Student: The target is 30S ribosomal protein S16 from the Microgenomates group: MLTIRLTPIGKKHQRHYRIVVMPARSKLTGIPIATLGTPDKYDAKALADWITKGAQPSLKIREICKIS

The starting nanobody, numbered sequentially along its chain, is: QVKLEESGGGSVQTGGSLRLTCAASGRTDNIDYMGWFRQAPGKEREFVSGISRSGRTIGYADSVKGRFTISRDNAKNTVDLQMNSLKPEDTAIYYCAAIVLTKDSDITILYIYWGQGTQVTVSS

The two are predicted to dock like this:
């Protein structure tokens, strides 16, 4: 099962987040299948495509992308 | 802006078939994706199937592949889910979903609209 979730990037105590598609059981260091952008600027069309193909957005992603 | 109404739910025996229909009304010209999710008691809502406006993007959950078929009628603004070879594990409330991509200035914003759900019950 694929998931859509936030992954932390960046330096200690100044982390930034990106929206990625990953297998549900991936390690924190796993290579994402796709990168969709950041919470402030993401590829909404790609996000819709992945959701339509069965990728499950995390609760946080649903909040950020206004998915009820 | 978008209203979704599901129909076709009901009770069937194992091995039976049901066809769900979701009709969209309101500002339907912007609906890029439609699909179905389901939620069994005590479980999280899970993806079942989805289809893009063009029909080029189609997805199924592994648990329903080969048994369920999604189709879309853009003229009627409907999406159907033909459910064959139903199992007790398919018992759930089935929700229609529509994804709208809307431009605001130079950014594209994703909205998902949900129906109220229709009950499907599969008895042994």
């Amino acid at each position: 099962m694929l998931t859509i979730r936030l992954t932390p990037i960046g330096k200690k105590h100044q982390r930034h987040y990106r929206i990625v598609v990953m297998p549900a059981r991936s390690k924190l260091t796993g290579i994402p299948i796709a990168t969709l952008g950041t919470p402030d600027k993401y590829d909404a069309k790609a996000l819709a495509d992945w959701i339509t193909k069965g990728a499950q957005p995390s609760l946080k992603i649903r909040e950020i992308c206004k998915i009820s | 802006q978008v209203k979704l109404e599901e129909s076709g739910g009901g009770s069937v025996q194992t091995g039976g078939s049901l066809r769900l229909t979701c009709a969209a009304s309101g500002r339907t010209d912007n609906i890029d994706y439609m699909g179905w999710f389901r939620q069994a008691p005590g479980k999280e809502r899970e993806f079942v199937s989805g289809i893009s406006r063009s029909g080029r993007t189609i997805g199924y959950a592994d648990s329903v592949k080969g048994r369920f078929t999604i189709s879309r009628d853009n003229a009627k603004n409907t999406v159907d889910l033909q459910m064959n070879s139903l199992k007790p594990e398919d018992t759930a409330i089935y929700y229609c979903a529509a994804i709208v991509l809307t431009k605001d200035s130079d950014i594209t914003i994703l909205y998902i609209y949900w129906g109220q759900g229709t009950q499907v019950t599969v008895s042994s």

Tutor: All structures and binding changes here are computed predictions, not laboratory measurements.

Student: Suppose L101I/Y111G/I112L is introduced into the binder. What happens to its binding?

Tutor: It is predicted to weaken. In the starting design, our baseline, CDR3's Leu101 packs against target Ala44 and Lys45, its Ile112 meets target Ile67, and its Tyr111 grazes target Lys66. The variant has no reliable pose. Reshaping two hydrophobic side chains while adding a flexible glycine may unsettle the loop.

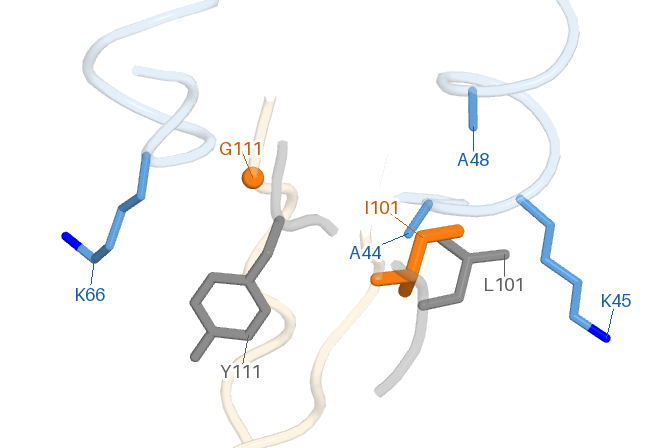
L101I and Y111G near target Ala44, Lys45 and Lys66, with old side chains gray, new ones orange and target residues blue. Dashes in these pictures mark polar contacts in a single prediction; a bond that most other predictions lack is treated as absent in the text.

Student: After T57G/L101I/L110V, how well does it bind?

Tutor: Probably less well, with no dependable placement. Binder Thr57, in CDR2, rests on target Thr52 and Lys53, while CDR3's Leu110 covers target Leu47, Ala48 and Ile67. Glycine removes one side chain and valine shortens the other, which could cost packing at both sites.

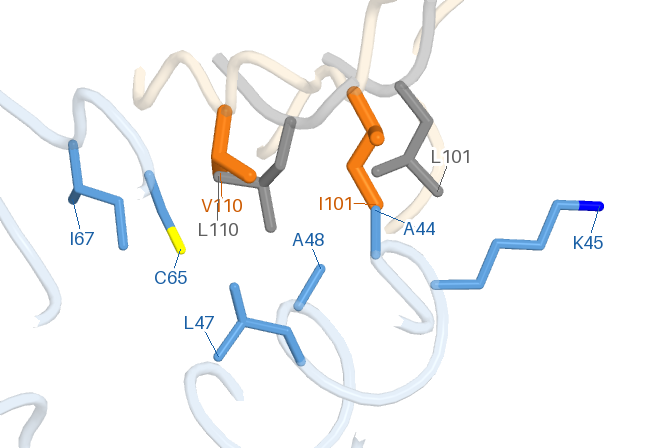
L110V and L101I beside target Ala44, Lys45, Leu47, Ala48 and Ile67.

Student: Is G50S/L110P/Y111K a neutral change?

Tutor: No, it is predicted to be detrimental, and the pose becomes uncertain. Binder Gly50, in CDR2, only brushes target Thr52. Proline takes away Leu110's hydrophobic reach and constrains the binder's backbone, while Lys111 could put a positive charge near target Lys66. Any of these might contribute.

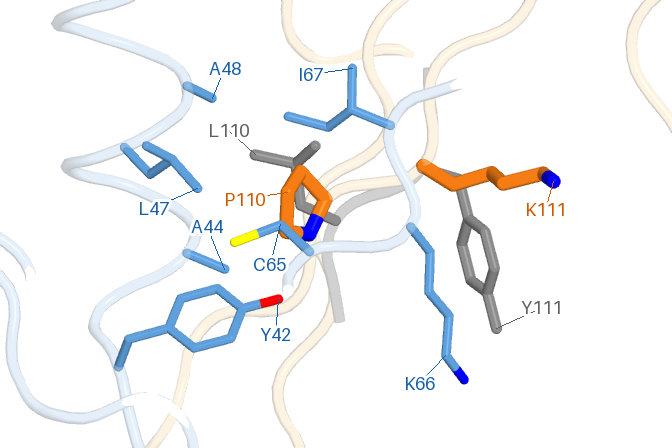
L110P and Y111K overlaid on the baseline pose, near target Leu47, Ala48, Lys66 and Ile67.

Student: Should Y111D be avoided?

Tutor: No, it gives a large predicted boost and becomes the baseline. Binder Tyr111 only skims target Lys66, and Asp111 makes no lasting contact, so direct contacts don't explain the gain. A negative charge may suit this lysine-rich target, or the loop may settle differently.

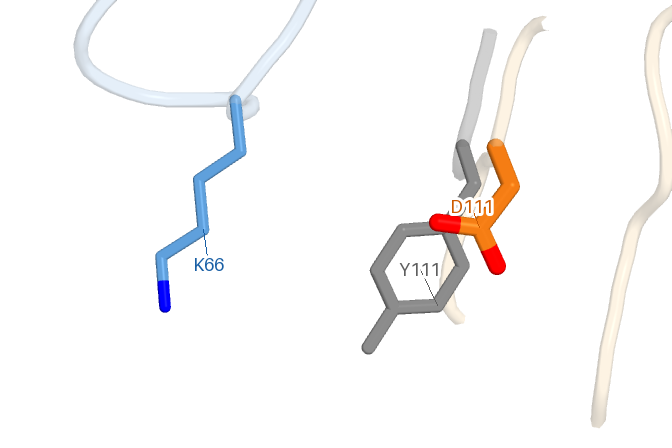
Y111D near target Lys66.

Student: Does T57S reduce binding?

Tutor: Yes, sharply, in the prediction. In the new baseline, binder Thr57 hydrogen-bonds to target Asp49 and packs on target Thr52 and Lys53. Serine keeps the hydroxyl but lacks the methyl, and no convincing pose remains. In this setting, the methyl may supply packing or help orient the hydroxyl.

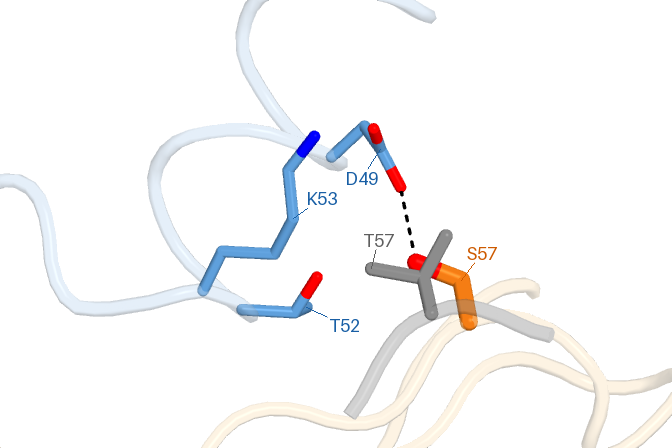
T57S beside target Asp49, Thr52 and Lys53.

Student: So if I introduce N30D/T57N/T102R/L110Y, does binding go down?

Tutor: Yes, the predicted drop is large, and the placement is unclear. Binder Asn30 and Thr102 make no regular target contact, whereas its Thr57 and Leu110 do. Asparagine changes the hydrogen-bonding geometry toward target Asp49, and tyrosine may be too bulky beside target Leu47 and Ala48.

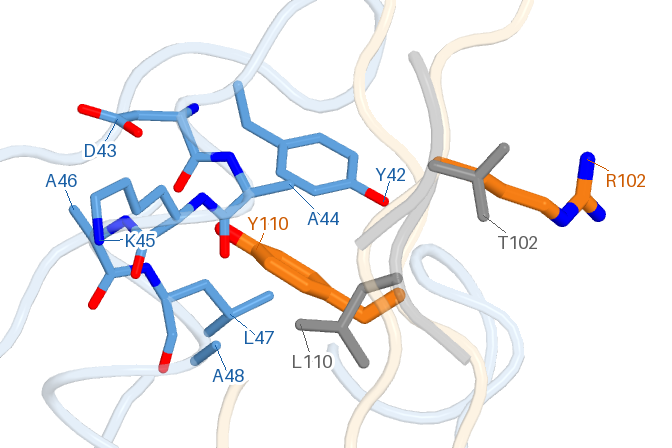
L110Y and T102R overlaid on the baseline pose, near target Ala44, Lys45, Leu47 and Ala48.

Student: What happens if the binder carries G59N?

Tutor: Binding probably weakens greatly. Binder Gly59, in CDR2, lightly touches target Thr52 and Lys53, and with asparagine there is no trustworthy pose. As this is the only replacement, it suggests that the target's approach leaves little room for a side chain, or that the backbone needs glycine's freedom.

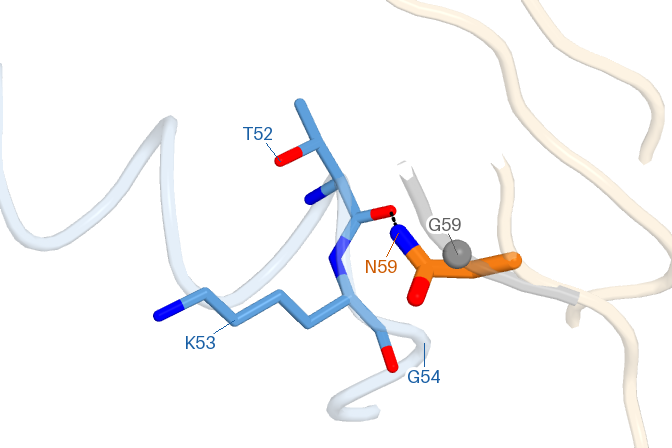
G59N beside target Thr52, Lys53 and Gly54.

Student: How well does it bind after Y33H/T57K/I112V?

Tutor: Probably less well, although it still docks. In CDR1, His33 keeps Tyr33's hydrogen bond to target Asp49 but loses the one to target Lys45. Binder Lys57 forms a salt bridge with Asp49 while giving up packing on target Thr52 and Lys53, and binder Val112 still meets target Ile67.

Binder Asp32 now pairs with Lys45, but also sits near the like-charged Asp49. The new salt bridges apparently don't make up for that repulsion and the lost contacts.

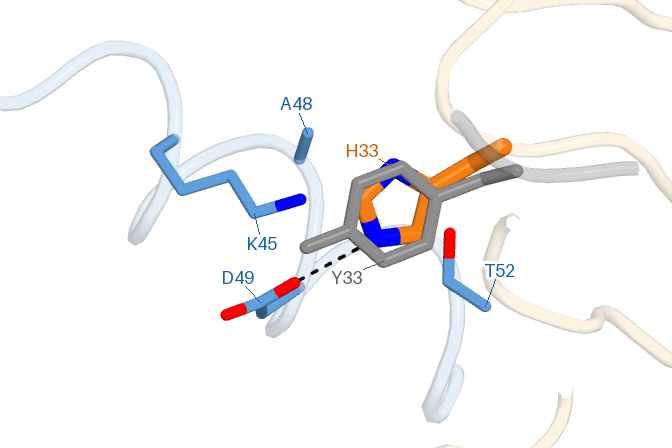
Y33H among target Lys45, Ala48, Asp49 and Thr52.

Student: Is D32Y/T57S/V100T neutral for binding?

Tutor: No, it is predicted to be very detrimental, with no settled pose. Binder Asp32 and Val100 lack steady target contacts in the baseline. T57S alone already gives a large predicted loss, so this says little about the other replacements, except that they don't rescue it.

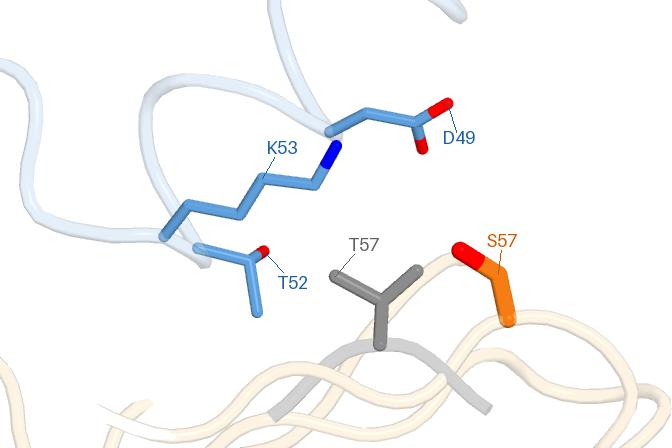
T57S with target Asp49, Thr52 and Lys53.

Student: Should I avoid D32Y/T57S/I112T?

Tutor: On this baseline, yes: predicted binding falls steeply and the pose is again unresolved. Threonine makes binder position 112 smaller and more polar where isoleucine packs on target Ile67, but T57S could account for the loss by itself.

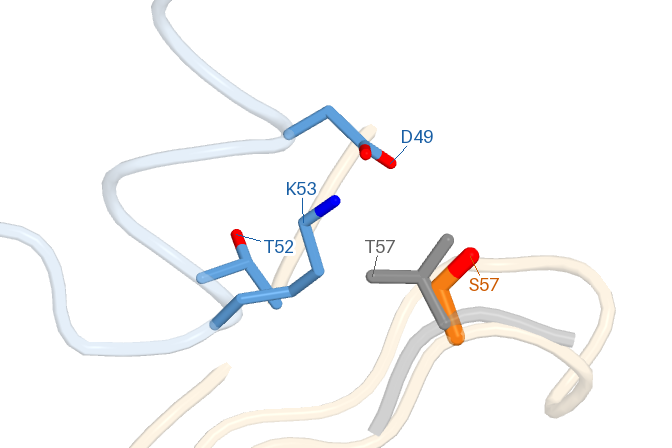
T57S overlaid on the baseline pose, beside target Asp49, Thr52 and Lys53.

Student: Does S52D/G59L/I112R reduce binding?

Tutor: Yes, the modelled reduction is large, with no clear docking. Binder Ser52 and Gly59 both graze target Thr52, so the replacements add charge and bulk where space may be scarce. Binder Arg112 also puts a long, charged side chain in place of a hydrophobic contact with target Ile67.

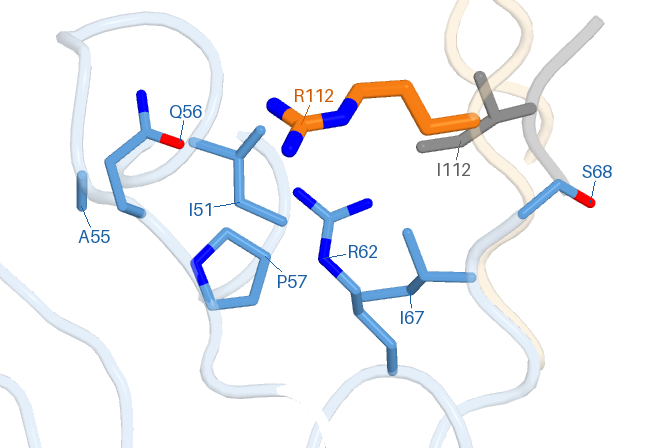
I112R near target Ile51, Arg62, Ile67 and Ser68.

Student: If I introduce S52G/L101F/L110K, does binding go down?

Tutor: Yes, it is expected to drop a long way, and no firm pose emerges. Binder Lys110 would bring a charge to the nonpolar patch of target Leu47, Ala48 and Ile67. Binder Phe101 may crowd target Ala44 and Lys45, while Gly52 removes a side chain that makes only slight contact.

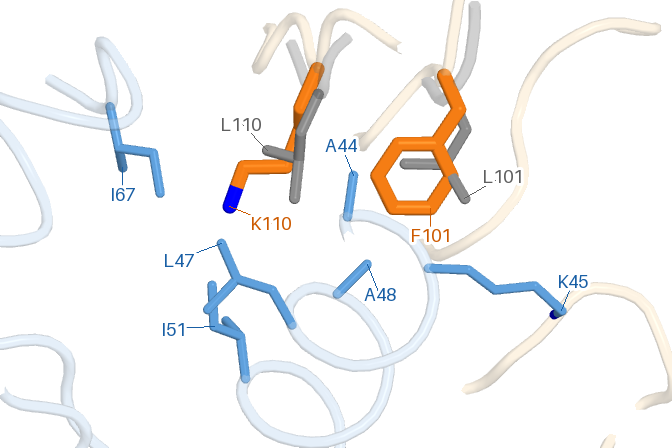
L110K and L101F overlaid on the baseline pose, near target Ala44, Lys45, Leu47, Ala48 and Ile67.

Student: Suppose we make Y33G/G50F/I99L/L101E. What happens?

Tutor: Binding likely becomes much weaker, with no credible placement. Losing binder Tyr33 removes hydrogen bonds to target Lys45 and Asp49, plus packing along their helix. Elsewhere in the binder, Phe50 adds bulk near target Thr52, Leu99 reshapes a contact with target Ala48, and Glu101 charges a packing position. Their effects can't be separated.

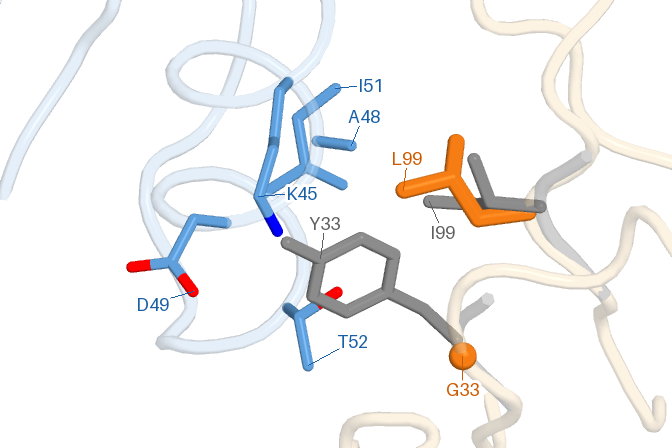
I99L and Y33G overlaid on the baseline pose, beside target Lys45, Ala48, Asp49, Ile51 and Thr52.

Student: After D32Y/Y33N/L101I, how well does it bind?

Tutor: Probably better, and this becomes the baseline. Where Asp32 had no steady contact, binder Tyr32 packs on target Lys45, Ala48 and Asp49 and hydrogen-bonds to Asp49. The smaller binder Asn33 hydrogen-bonds to target Asp49 and Thr52, and binder Ile101 keeps leucine's contacts with target Ala44 and Lys45.

The ring's job seems to pass from position 33 to 32, leaving room for a small polar neighbor, though no replacement earns the credit alone.

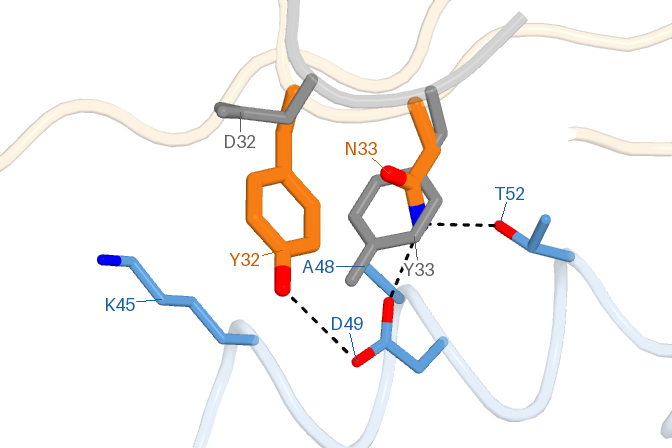
Y33N and D32Y against target Lys45, Ala48, Asp49 and Thr52.

Student: Is G50A/I101M/L110Y a neutral change?

Tutor: No, the prediction is strongly unfavorable, and the docking is uncertain. Binder Ala50 adds a methyl near target Thr52, and binder Met101 puts a more flexible chain by target Ala44 and Lys45. Tyrosine again may fit poorly where binder Leu110 meets target Leu47, Ala48 and Ile67.

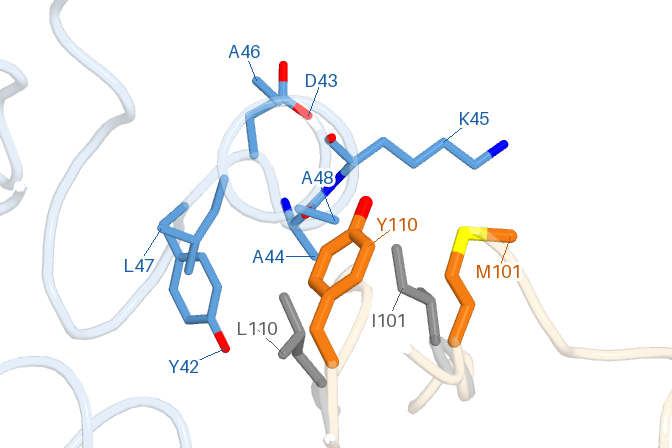
L110Y and I101M overlaid on the baseline pose, near target Ala44, Lys45, Leu47 and Ala48.

Student: Should N33S/T57S/I101L/I112T be avoided?

Tutor: No, it improves predicted binding and becomes the baseline. Binder Ser33 keeps the hydrogen bond to target Thr52 but drops the one to target Asp49. Binder Ser57 bonds to Asp49, which Thr57 no longer did, and still packs on target Lys53.

The binder's restored Leu101 reaches target Ala48 as well as Ala44 and Lys45. Its Thr112 gives up packing on target Ile67 and hydrogen-bonds to both the side chain and backbone of target Ser68. Since T57S was so costly earlier, its effect seems to depend on its surroundings, perhaps the remodelled CDR1.

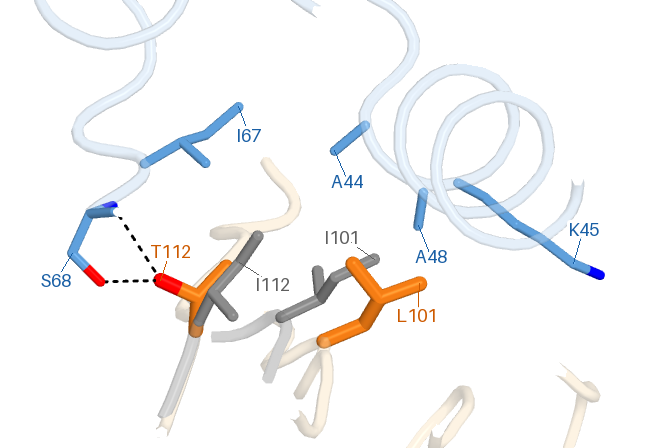
I101L and I112T beside target Ala44, Lys45, Ala48, Ile67 and Ser68.

Student: Does G50E/I58Q/L110I reduce binding?

Tutor: Yes, heavily, according to the prediction, which gives no secure pose. Binder Glu50 adds size and charge near target Thr52, while its Ile58 only brushes target Lys53. Isoleucine at binder position 110 stays hydrophobic but branches differently against target Leu47 and Ala48, and it may not be the cause.

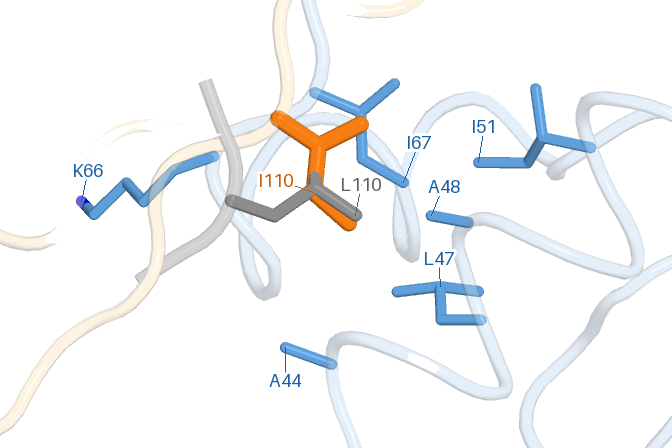
L110I near target Ala44, Leu47, Ala48 and Ile67.

Student: If I introduce S33D/S57D/L110N, does binding go down?

Tutor: Yes, a steep fall is predicted, and the placement is doubtful. Binder Ser33 and Ser57 hydrogen-bond to target Thr52 and Asp49, respectively, and aspartates there could repel Asp49. Binder Asn110 would also set a polar amide against target Leu47 and Ala48.

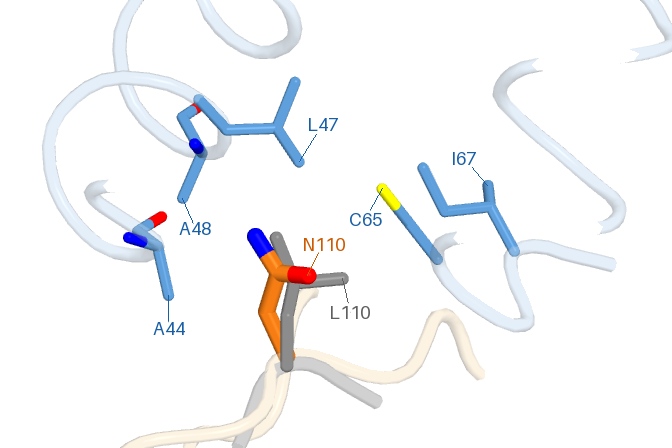
L110N overlaid on the baseline pose, near target Leu47, Ala48 and Ile67.

Student: What happens with S33D/S57Y/G59S/L110Y?

Tutor: Binding probably weakens a great deal, again without a reliable pose. The replacements remove both binder serines that bond to target Asp49 and Thr52, add a side chain by target Lys53 at position 59, and enlarge Leu110. Crowding and charge repulsion are both plausible.

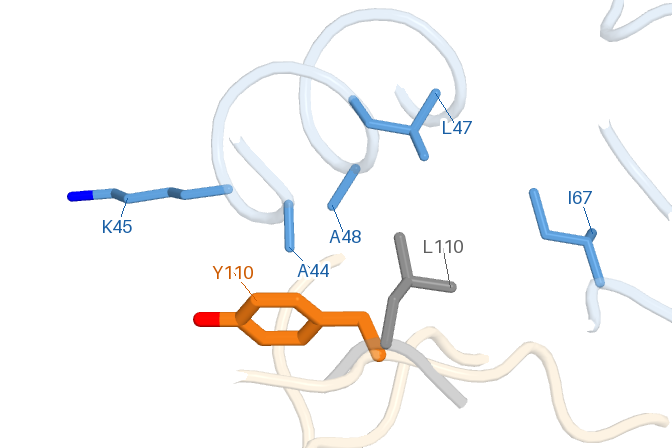
L110Y overlaid on the baseline pose, near target Ala44, Leu47, Ala48 and Ile67.

Student: Which design is best overall?

Tutor: The one carrying D32Y/Y33S/T57S/Y111D/I112T, which has a confidently modelled interface and is predicted to bind far better than the start: QVKLEESGGGSVQTGGSLRLTCAASGRTDNIYSMGWFRQAPGKEREFVSGISRSGRSIGYADSVKGRFTISRDNAKNTVDLQMNSLKPEDTAIYYCAAIVLTKDSDITILDTYWGQGTQVTVSS

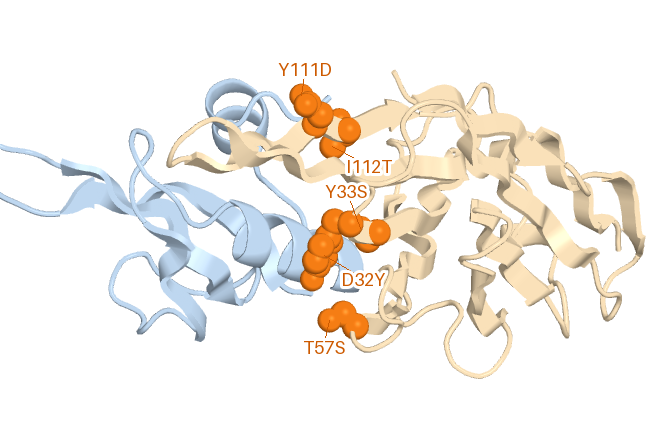
The final complex, with the target pale blue, the binder pale orange and side chains that differ from the start as orange spheres.

Student: So what does this target want from a binder?

Tutor: The predictions favor covering the target's helix from Ala44 to Lys53. Its Ala44, Leu47, Ala48 and Ile51 take mostly aliphatic partners: binder Ile99, Leu101 and Leu110, helped by Thr108. Binder Phe47, in the framework, covers target Thr52, Lys53 and Gly54.

Target Asp49 and Thr52 suit uncharged hydrogen-bond donors, here a tyrosine at binder position 32 and small hydroxyl side chains at 33 and 57. Target Ser68 bonds to binder Thr112 and Trp114. Binder Asp111 gives the only isolated predicted gain, despite making no steady contact.

The predictions argue against adding a side chain at binder Gly59. They also disfavor enlarging Gly50, replacing Leu110 and putting charges at 33 or 57, though those changes only appear in combinations. Finally, they favor judging replacements together: serine at binder position 57 is very costly in one setting, yet belongs to the best design.